The Imm42 family immunity protein from Pseudomonas presents a chemically mixed site, in which an exposed tryptophan and aliphatic side chains lie among acidic residues and loops with accessible backbone groups. A binder must cover the nonpolar surface while compensating the polar groups that it separates from water. The candidate here is an 84-residue minibinder.

The target sequence is MSYYNAGKKDSFSVYCSTLAPSFRSGWMTVNLYLDSHLIGVKEEITQIDTFLNMINVKFDNYDLDYADSLRNLDKSTVLSQIEQGYEHSKNWIDSSKIGALFLSLNLTPCLDGDVVVLLMLETTDRVIWRAHDDDVVREIFLPPGYVKNTLNDVINFFSPPKNHD

The starting design is MRRRRFRKLYSSEERRNKFLGKLEKEIKKNGEDFTLEDILKYFSPSQFAYQFYQKFLYLKFKDPDITEEEALKKFLKKVFENLR

This is the structural model for those sequences.
């Protein structure tokens, strides 16, 4: 059994685990911690390579102006707008703007049904979520760039070392 | 307590069986000594199908013209690398 955790569980963290002898199997279970709440299911697995690729898709398509346009909305309104936008355009990735903010969407089977929205704002990362088994919409405000940096730590942990900067 | 399921991905027996058939053909084409059992030892056929279609979504984002067969070959290449 192997595990890896990036970030702080009382803020935002990515907890990666596998029952295989090592992560060399290529499969893992991914859970999130948000404000000490465990998010996701332990019985699902994800291909490590695909998980890392999907992280990059989220940030490659992230629209800072769109996120800023939501800055003054309350947490329930933001979550509702993102969910309704997804329902309207979910027949493929033509909604990449919404899909990027909808962090948990298609990221891993381990988070299927969990709604996690990331607003990367100038002065803070605002994370809004509702767990798949809970009706409560929650939020936390973190240092700007914290979530992306935590996810980059995950990418770096599972990627081979590079010979350049 | 209610657990989430991948309700629209390969929940039907017909779609699962079609996917398994394609998968088995690709395994045999590679001449590898890996079996379907080697690949599925950690998860169900439905879970494996979801993993493939998640990868397929990523690959279509990078190459919108990619076919399912091409995506399956790429997906299995990584799976085989990890089995070795």
């Amino acid at each position: 059994m192997s595990y890896y955790n990036a970030g702080k569980k009382d803020s935002f963290s990515v907890y990666c685990s596998t029952l295989a002898p090592s992560f060399r199997s290529g499969w893992m279970t991914v859970n999130l911690y948000l404000d000490s709440h465990l998010i996701g299911v332990k019985e699902e697995i994800t291909q490590i390579d695909t998980f890392l690729n999907m992280i990059n898709v989220k940030f490659d398509n992230y629209d800072l102006d769109y996120a800023d346009s939501l800055r003054n909305l309350d947490k329930s309104t933001v979550l509702s707008q993102i969910e309704q936008g997804y329902e309207h355009s979910k027949n493929w990735i033509d909604s990449s703007k919404i899909g990027a903010l909808f962090l948990s969407l298609n990221l891993t089977p381990c988070l299927d049904g969990d709604v996690v929205v990331l607003l990367m704002l100038e002065t803070t990362d605002r994370v809004i979520w509702r767990a798949h088994d809970d009706d409560v919409v929650r939020e936390i405000f973190l240092p700007p760039g914290y979530v992306k940096n935590t996810l980059n730590d995950v990418i770096n942990f599972f990627s081979p070392p590079k010979n350049h900067d | 307590m209610r657990r989430r399921r991948f309700r629209k991905l390969y929940s039907s027996e017909e779609r699962r069986n079609k996917f398994l058939g394609k998968l088995e053909k690709e395994i045999k084409k590679n001449g590898e000594d890996f079996t379907l059992e080697d690949i599925l030892k950690y998860f169900s056929p439905s879970q494996f199908a979801y993993q493939f279609y998640q990868k397929f979504l990523y690959l279509k984002f990078k190459d919108p013209d990619i076919t399912e067969e091409e995506a399956l070959k790429k997906f299995l290449k990584k799976v085989f690398e990890n089995l070795r």

All structures, and all judgments of whether binding rises, falls or holds, are computed rather than measured. Each step mutates the incumbent, the best design so far, and is compared with it.

The first step combines Q47F, K55G and V79E, after which the binder is predicted to hold the target far more loosely. In the incumbent, K55 on helix 4 forms a salt bridge with target D49 and rests against T50. Binder Q47 grazes target E43 and E44, and V79 on helix 5 grazes target W27 and Q47. The variant cannot be placed reliably. Glycine removes a charge partner and may destabilize the helix, but no single mutation can be blamed.

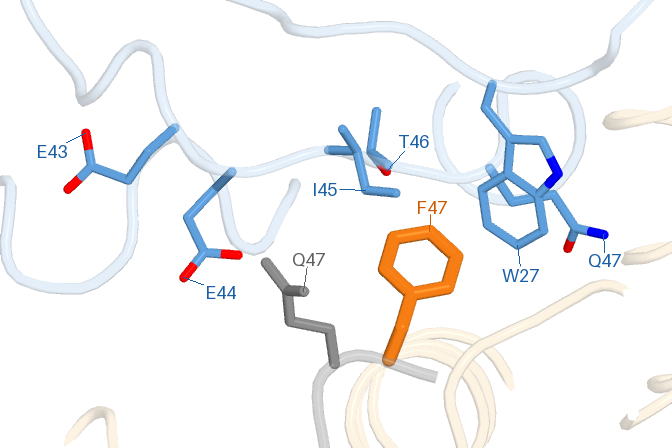
Q47F is overlaid on the earlier pose, with the old side chain gray, the new one orange, and target W27 and E43 through Q47 blue. Here and below, any dashes link polar atoms that lie close in one sampled model; the discussion ignores those that don't recur across predictions.

Following P64K in the second step, predicted affinity falls sharply. Binder P64 lies in a loop with no persistent target contact, and the variant has no dependable docked arrangement. The contacts offer no explanation, although proline restricts the backbone and may help orient the flanking helices.

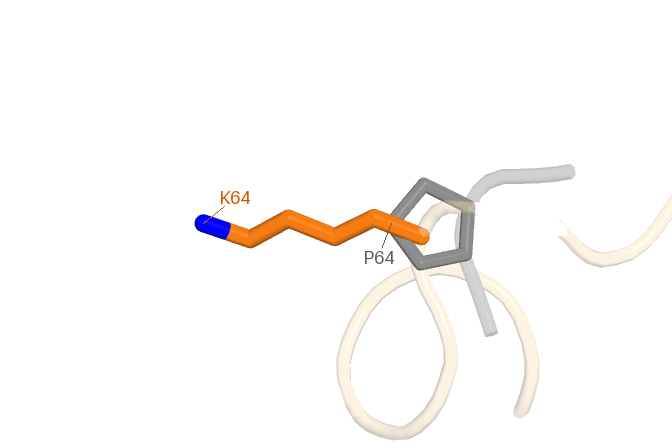
P64K is shown with no target residue near enough to draw.

Given R5Q in the third step, binding is expected to diminish. Arginine and glutamine at this helix 1 position both merely brush target D112. Elsewhere, binder N82 loses its hydrogen bond to the backbone of target R24, while binder R2 pairs with target D135 but approaches the like-charged R130. The cost may lie in this wider rearrangement.

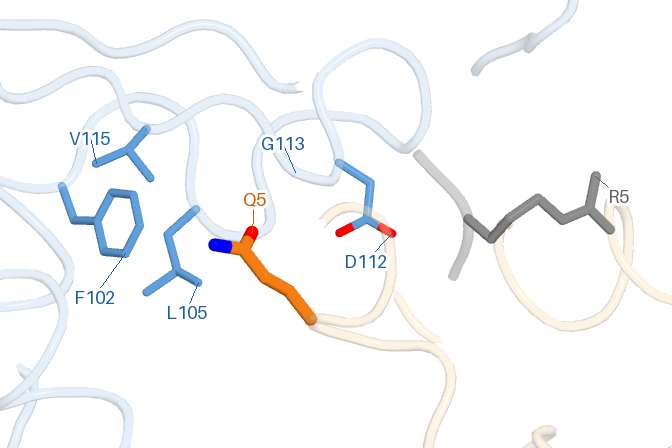
R5Q is shown with the old binder overlaid on the new pose, near target F102, L105, D112, G113 and V115.

The fourth step, Q51N, appears to help predicted binding greatly. On helix 4, the glutamine lies against target W27, I45 and T46 and hydrogen bonds to the backbone of target I45 and Q47. Asparagine, shorter by a methylene, keeps those bonds and the contacts with W27 and T46, giving up only the packing against I45. A shorter amide plausibly reaches the same partners with less flexibility to lose, or lets the helix settle better. This variant becomes the incumbent.

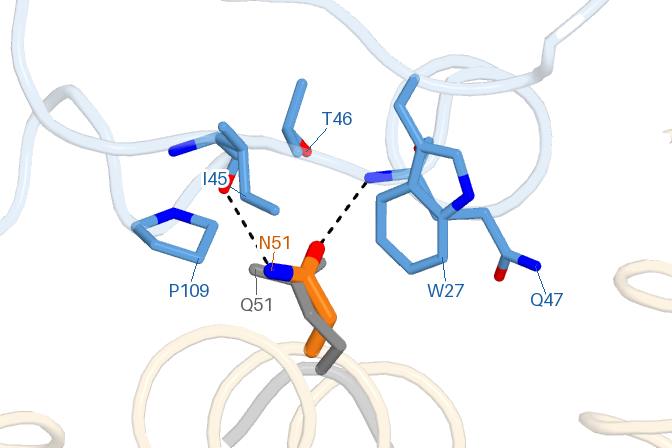
Q51N is shown with target W27, I45, T46, Q47 and P109.

With P64K in the fifth step, modelled binding deteriorates severely against the new incumbent. The proline still has no lasting target partner, and the lysine variant again cannot be positioned with confidence, so N51 does not offset whatever the loop loses.

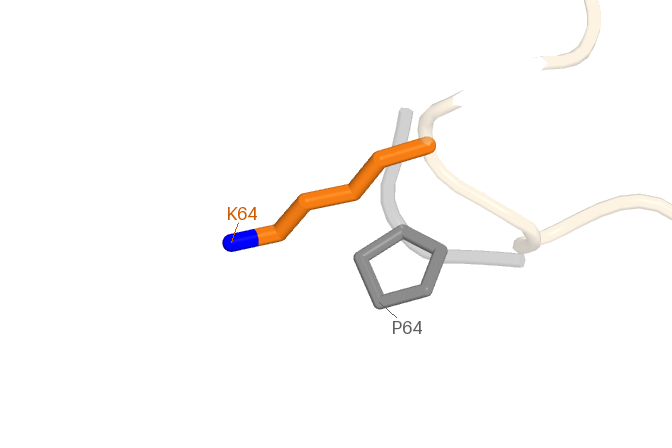
P64K is overlaid on the earlier pose, with no target residue within drawing range.

After R5Q in the sixth step, the binder is predicted to hold on about as tightly as the incumbent, which is retained. Here R5 hydrogen bonds to target Y86, whereas glutamine only skims target D112, and binder R3 gains contact with target H132. The bond to Y86 seems dispensable or compensated, and the contrast with the third step suggests that this mutation's effect depends on its background.

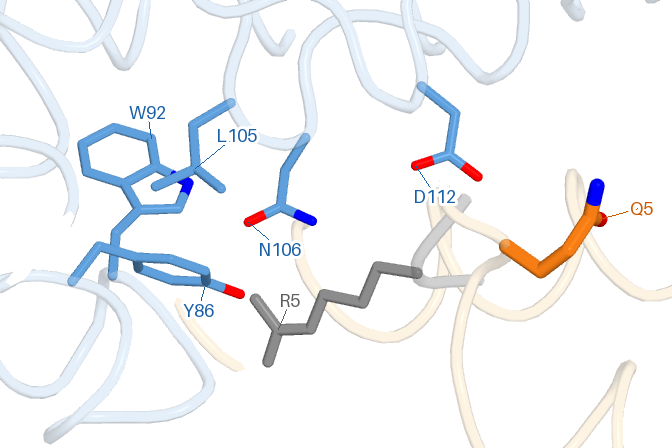
R5Q is shown with target Y86, W92, L105, N106 and D112.

Following R16L, L57V and F61Y in the seventh step, computed affinity increases. On helix 4, F61 lies against target V57, N61 and I93. Tyrosine keeps the V57 contact, leaves I93 and hydrogen bonds to N61, which suits a spot where nonpolar surface meets an amide. Valine at binder position 57 also gives up target I93 but stays against N106. Position 16, on helix 2, has no stable target contact in either form. The new hydrogen bond is an attractive explanation, but binder R3 also gains contacts with target H132 and D134, and no mutation is isolated. All three are carried forward.

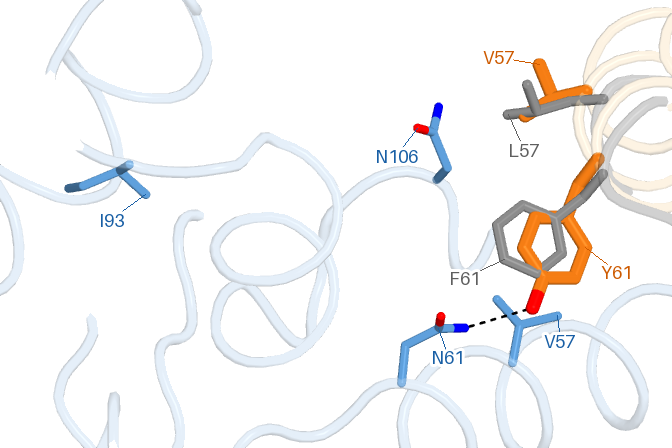
F61Y and L57V are shown with target V57, N61, I93 and N106.

Given Q54N, L76V and E81K in the eighth step, weaker binding is expected. Like the glutamine, N54 on helix 4 bonds to the backbone of target N106 and touches P109, and it adds contact with T50. Positions 76 and 81, on helix 5, engage the target neither before nor after. The binder's N-terminal arginines change partners, with R3 leaving target H132, but the contacts do not identify a responsible mutation.

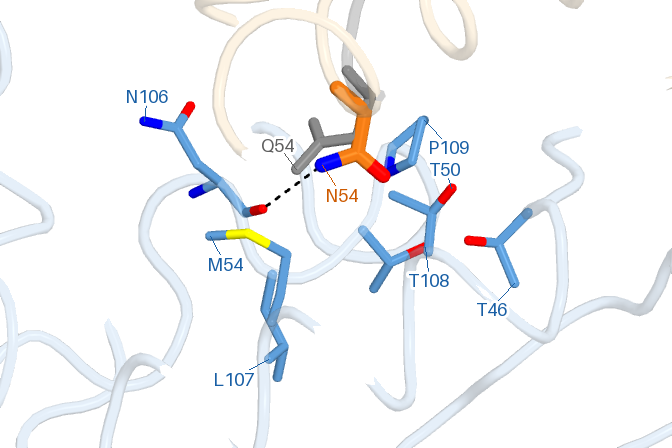
Q54N is shown with target T46, T50, M54 and N106 through P109.

The ninth step, combining P64K, L76V and E81K, appears to hurt predicted binding badly. None of these positions holds a target contact in either design. Elsewhere, the salt bridge from binder R3 to target D135 and the hydrogen bond from binder K55 to target Q47 disappear, although binder K78 pairs with target D49. An indirect effect on the binder's shape is plausible.

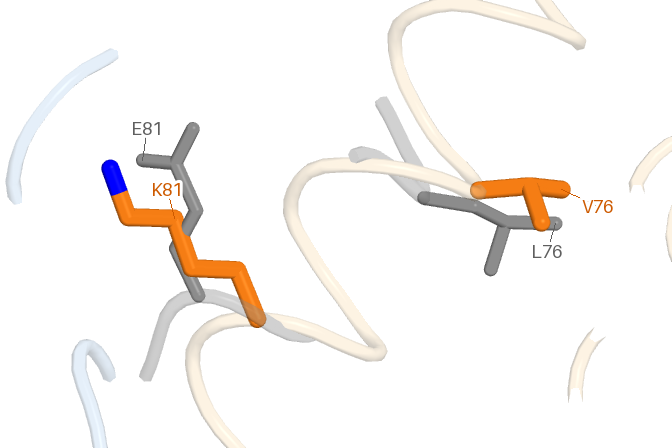
E81K and L76V are shown with no target residue close enough to include.

With P64K alone in the tenth step, modelled binding deteriorates. Neither residue steadily touches the target, yet binder R3 and R4 both lose their hold on target H132. A penalty that recurs across backgrounds supports a structural role for the proline.

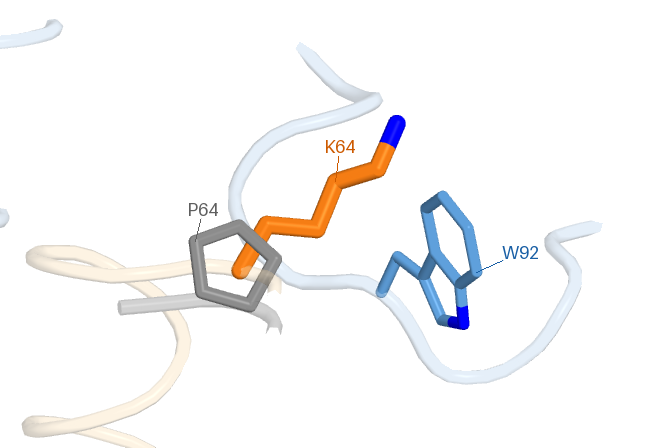
P64K is shown with target W92.

After E81K in the eleventh step, the binder is predicted to hold on more loosely. Position 81 remains without a target partner, while binder K55 loses its hydrogen bond to target Q47. Reversing the charge may disturb electrostatics within an already basic binder, and could have contributed to the eighth and ninth outcomes.

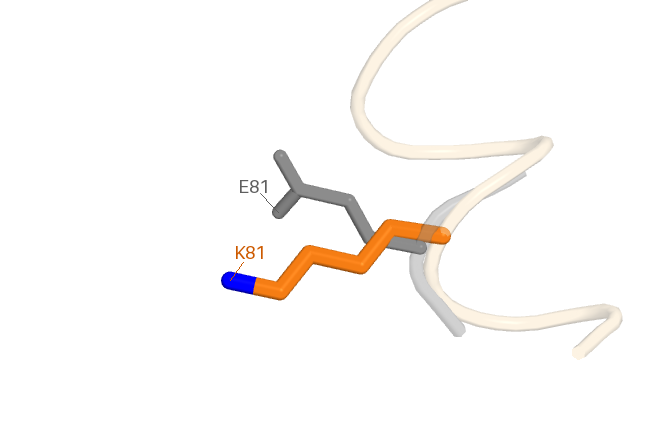
E81K is shown with no target residue near enough to draw.

Following R7G, Y42E and Y61S in the twelfth step, computed affinity decreases. Glycine in helix 1 keeps the backbone hydrogen bond to target D112 but forfeits the arginine's salt bridge with E44. The loop residue Y42 covers target A20, P21 and S25, which glutamate fails to do. Serine only grazes target V57 and I93 and lacks the tyrosine's bond to N61. Each mutation removes an interaction, so their shares cannot be separated.

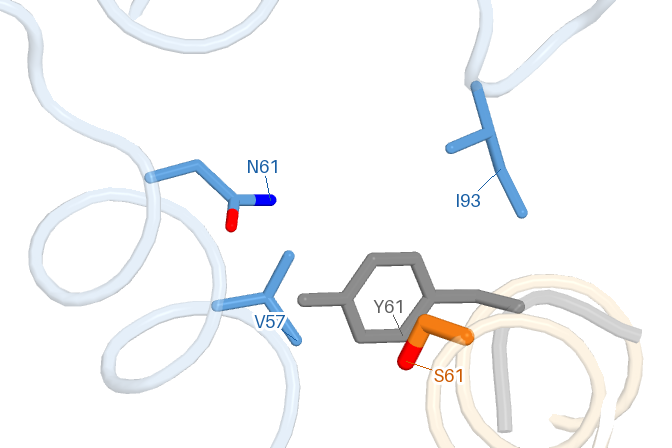
Y61S is shown with target V57, N61 and I93.

Given Y50R in the thirteenth step, binding is expected to weaken. This helix 4 tyrosine rests on target P109 and D112 and hydrogen bonds to the latter. Arginine retains P109 and forms a salt bridge with target E44, but abandons D112, while binder R3 loses its bonds to target H132 and D134. An added charge pair apparently cannot replace a ring that supplies both packing and a well-placed hydroxyl.

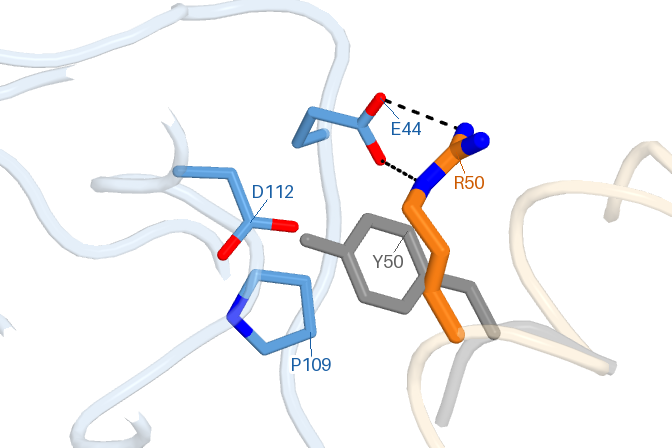
Y50R is shown with target E44, P109 and D112.

The fourteenth step, F6K, appears to hurt predicted binding. On helix 1, F6 lies against target D112 and bonds to it through its own backbone. Lysine keeps neither interaction despite its complementary charge, and binder R3 leaves target H132. The ring may help seat the whole N-terminal segment.

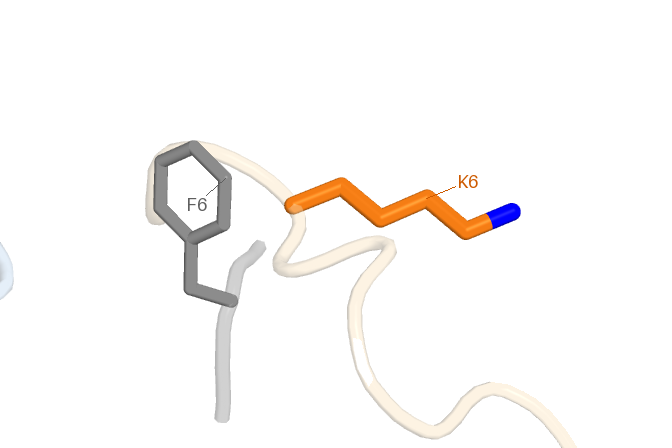
F6K is shown with the old binder overlaid on the new pose and no target residue within drawing range.

With F6Q, Q47H and K55L in the fifteenth step, modelled binding deteriorates steeply. Q6 only skims target D112 and G113, losing the phenylalanine's hold on D112. H47 preserves the glutamine's bond to the backbone of target E43 and its contact with I45, and adds E44. Leucine stays against target T50 but cannot reproduce the lysine's bonds to target Q47 and D49. The losses at binder positions 6 and 55 are the likelier causes, though this step cannot apportion them.

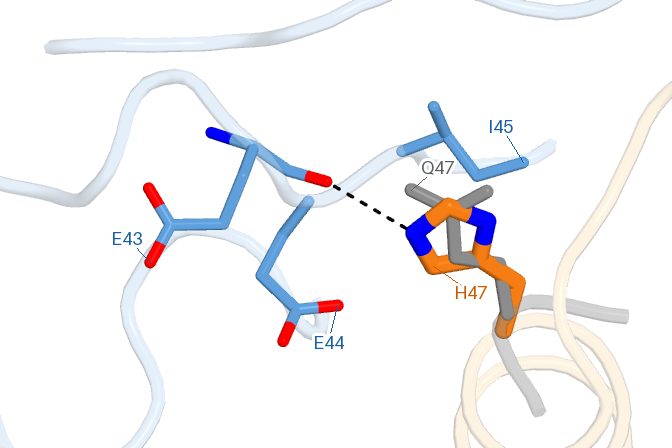
Q47H is shown with target E43, E44 and I45.

The best design overall is the incumbent from the seventh step, which carries R16L, Q51N, L57V and F61Y. It is predicted to bind far better than the starting design, with a confidently modelled interface.

Its sequence is MRRRRFRKLYSSEERLNKFLGKLEKEIKKNGEDFTLEDILKYFSPSQFAYNFYQKFVYLKYKDPDITEEEALKKFLKKVFENLR

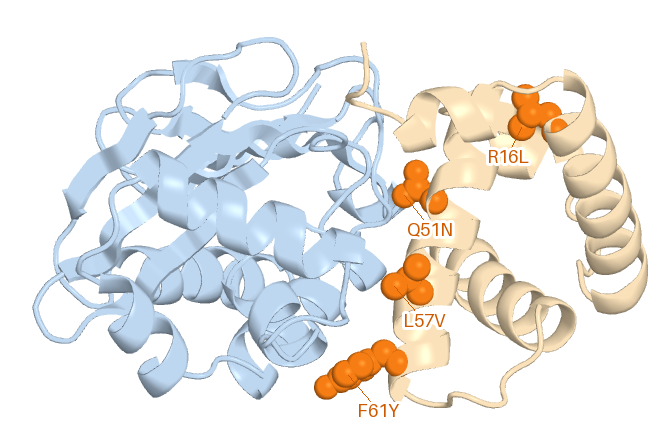
The final complex is shown with the target pale blue, the binder pale orange, and the side chains that differ from the start as orange spheres.

The predictions favor an interface built around helix 4, with a short amide at binder position 51 bonding to the backbone of target I45 and Q47. Around it, binder F43, F48 and F75 cover target W27, and binder Y58 lies across target N53, M54 and V57. Tyrosine suits position 50, against target P109 and D112, and probably position 61, beside target N61. Binder Q54 reaches the backbone of target N106 and binder K55 pairs with target D49, although both were varied only alongside other mutations. Near the N-terminus, the favored design sets an aromatic F6 on target D112, while binder R3, R4 and R7 meet the acidic patch that includes target E44 and D135.

The predictions disfavor exchanging interface aromatics for charged residues, even beside an opposite charge. They also disfavor lysine in place of binder P64 or E81, positions that matter despite having no steady contact with the target.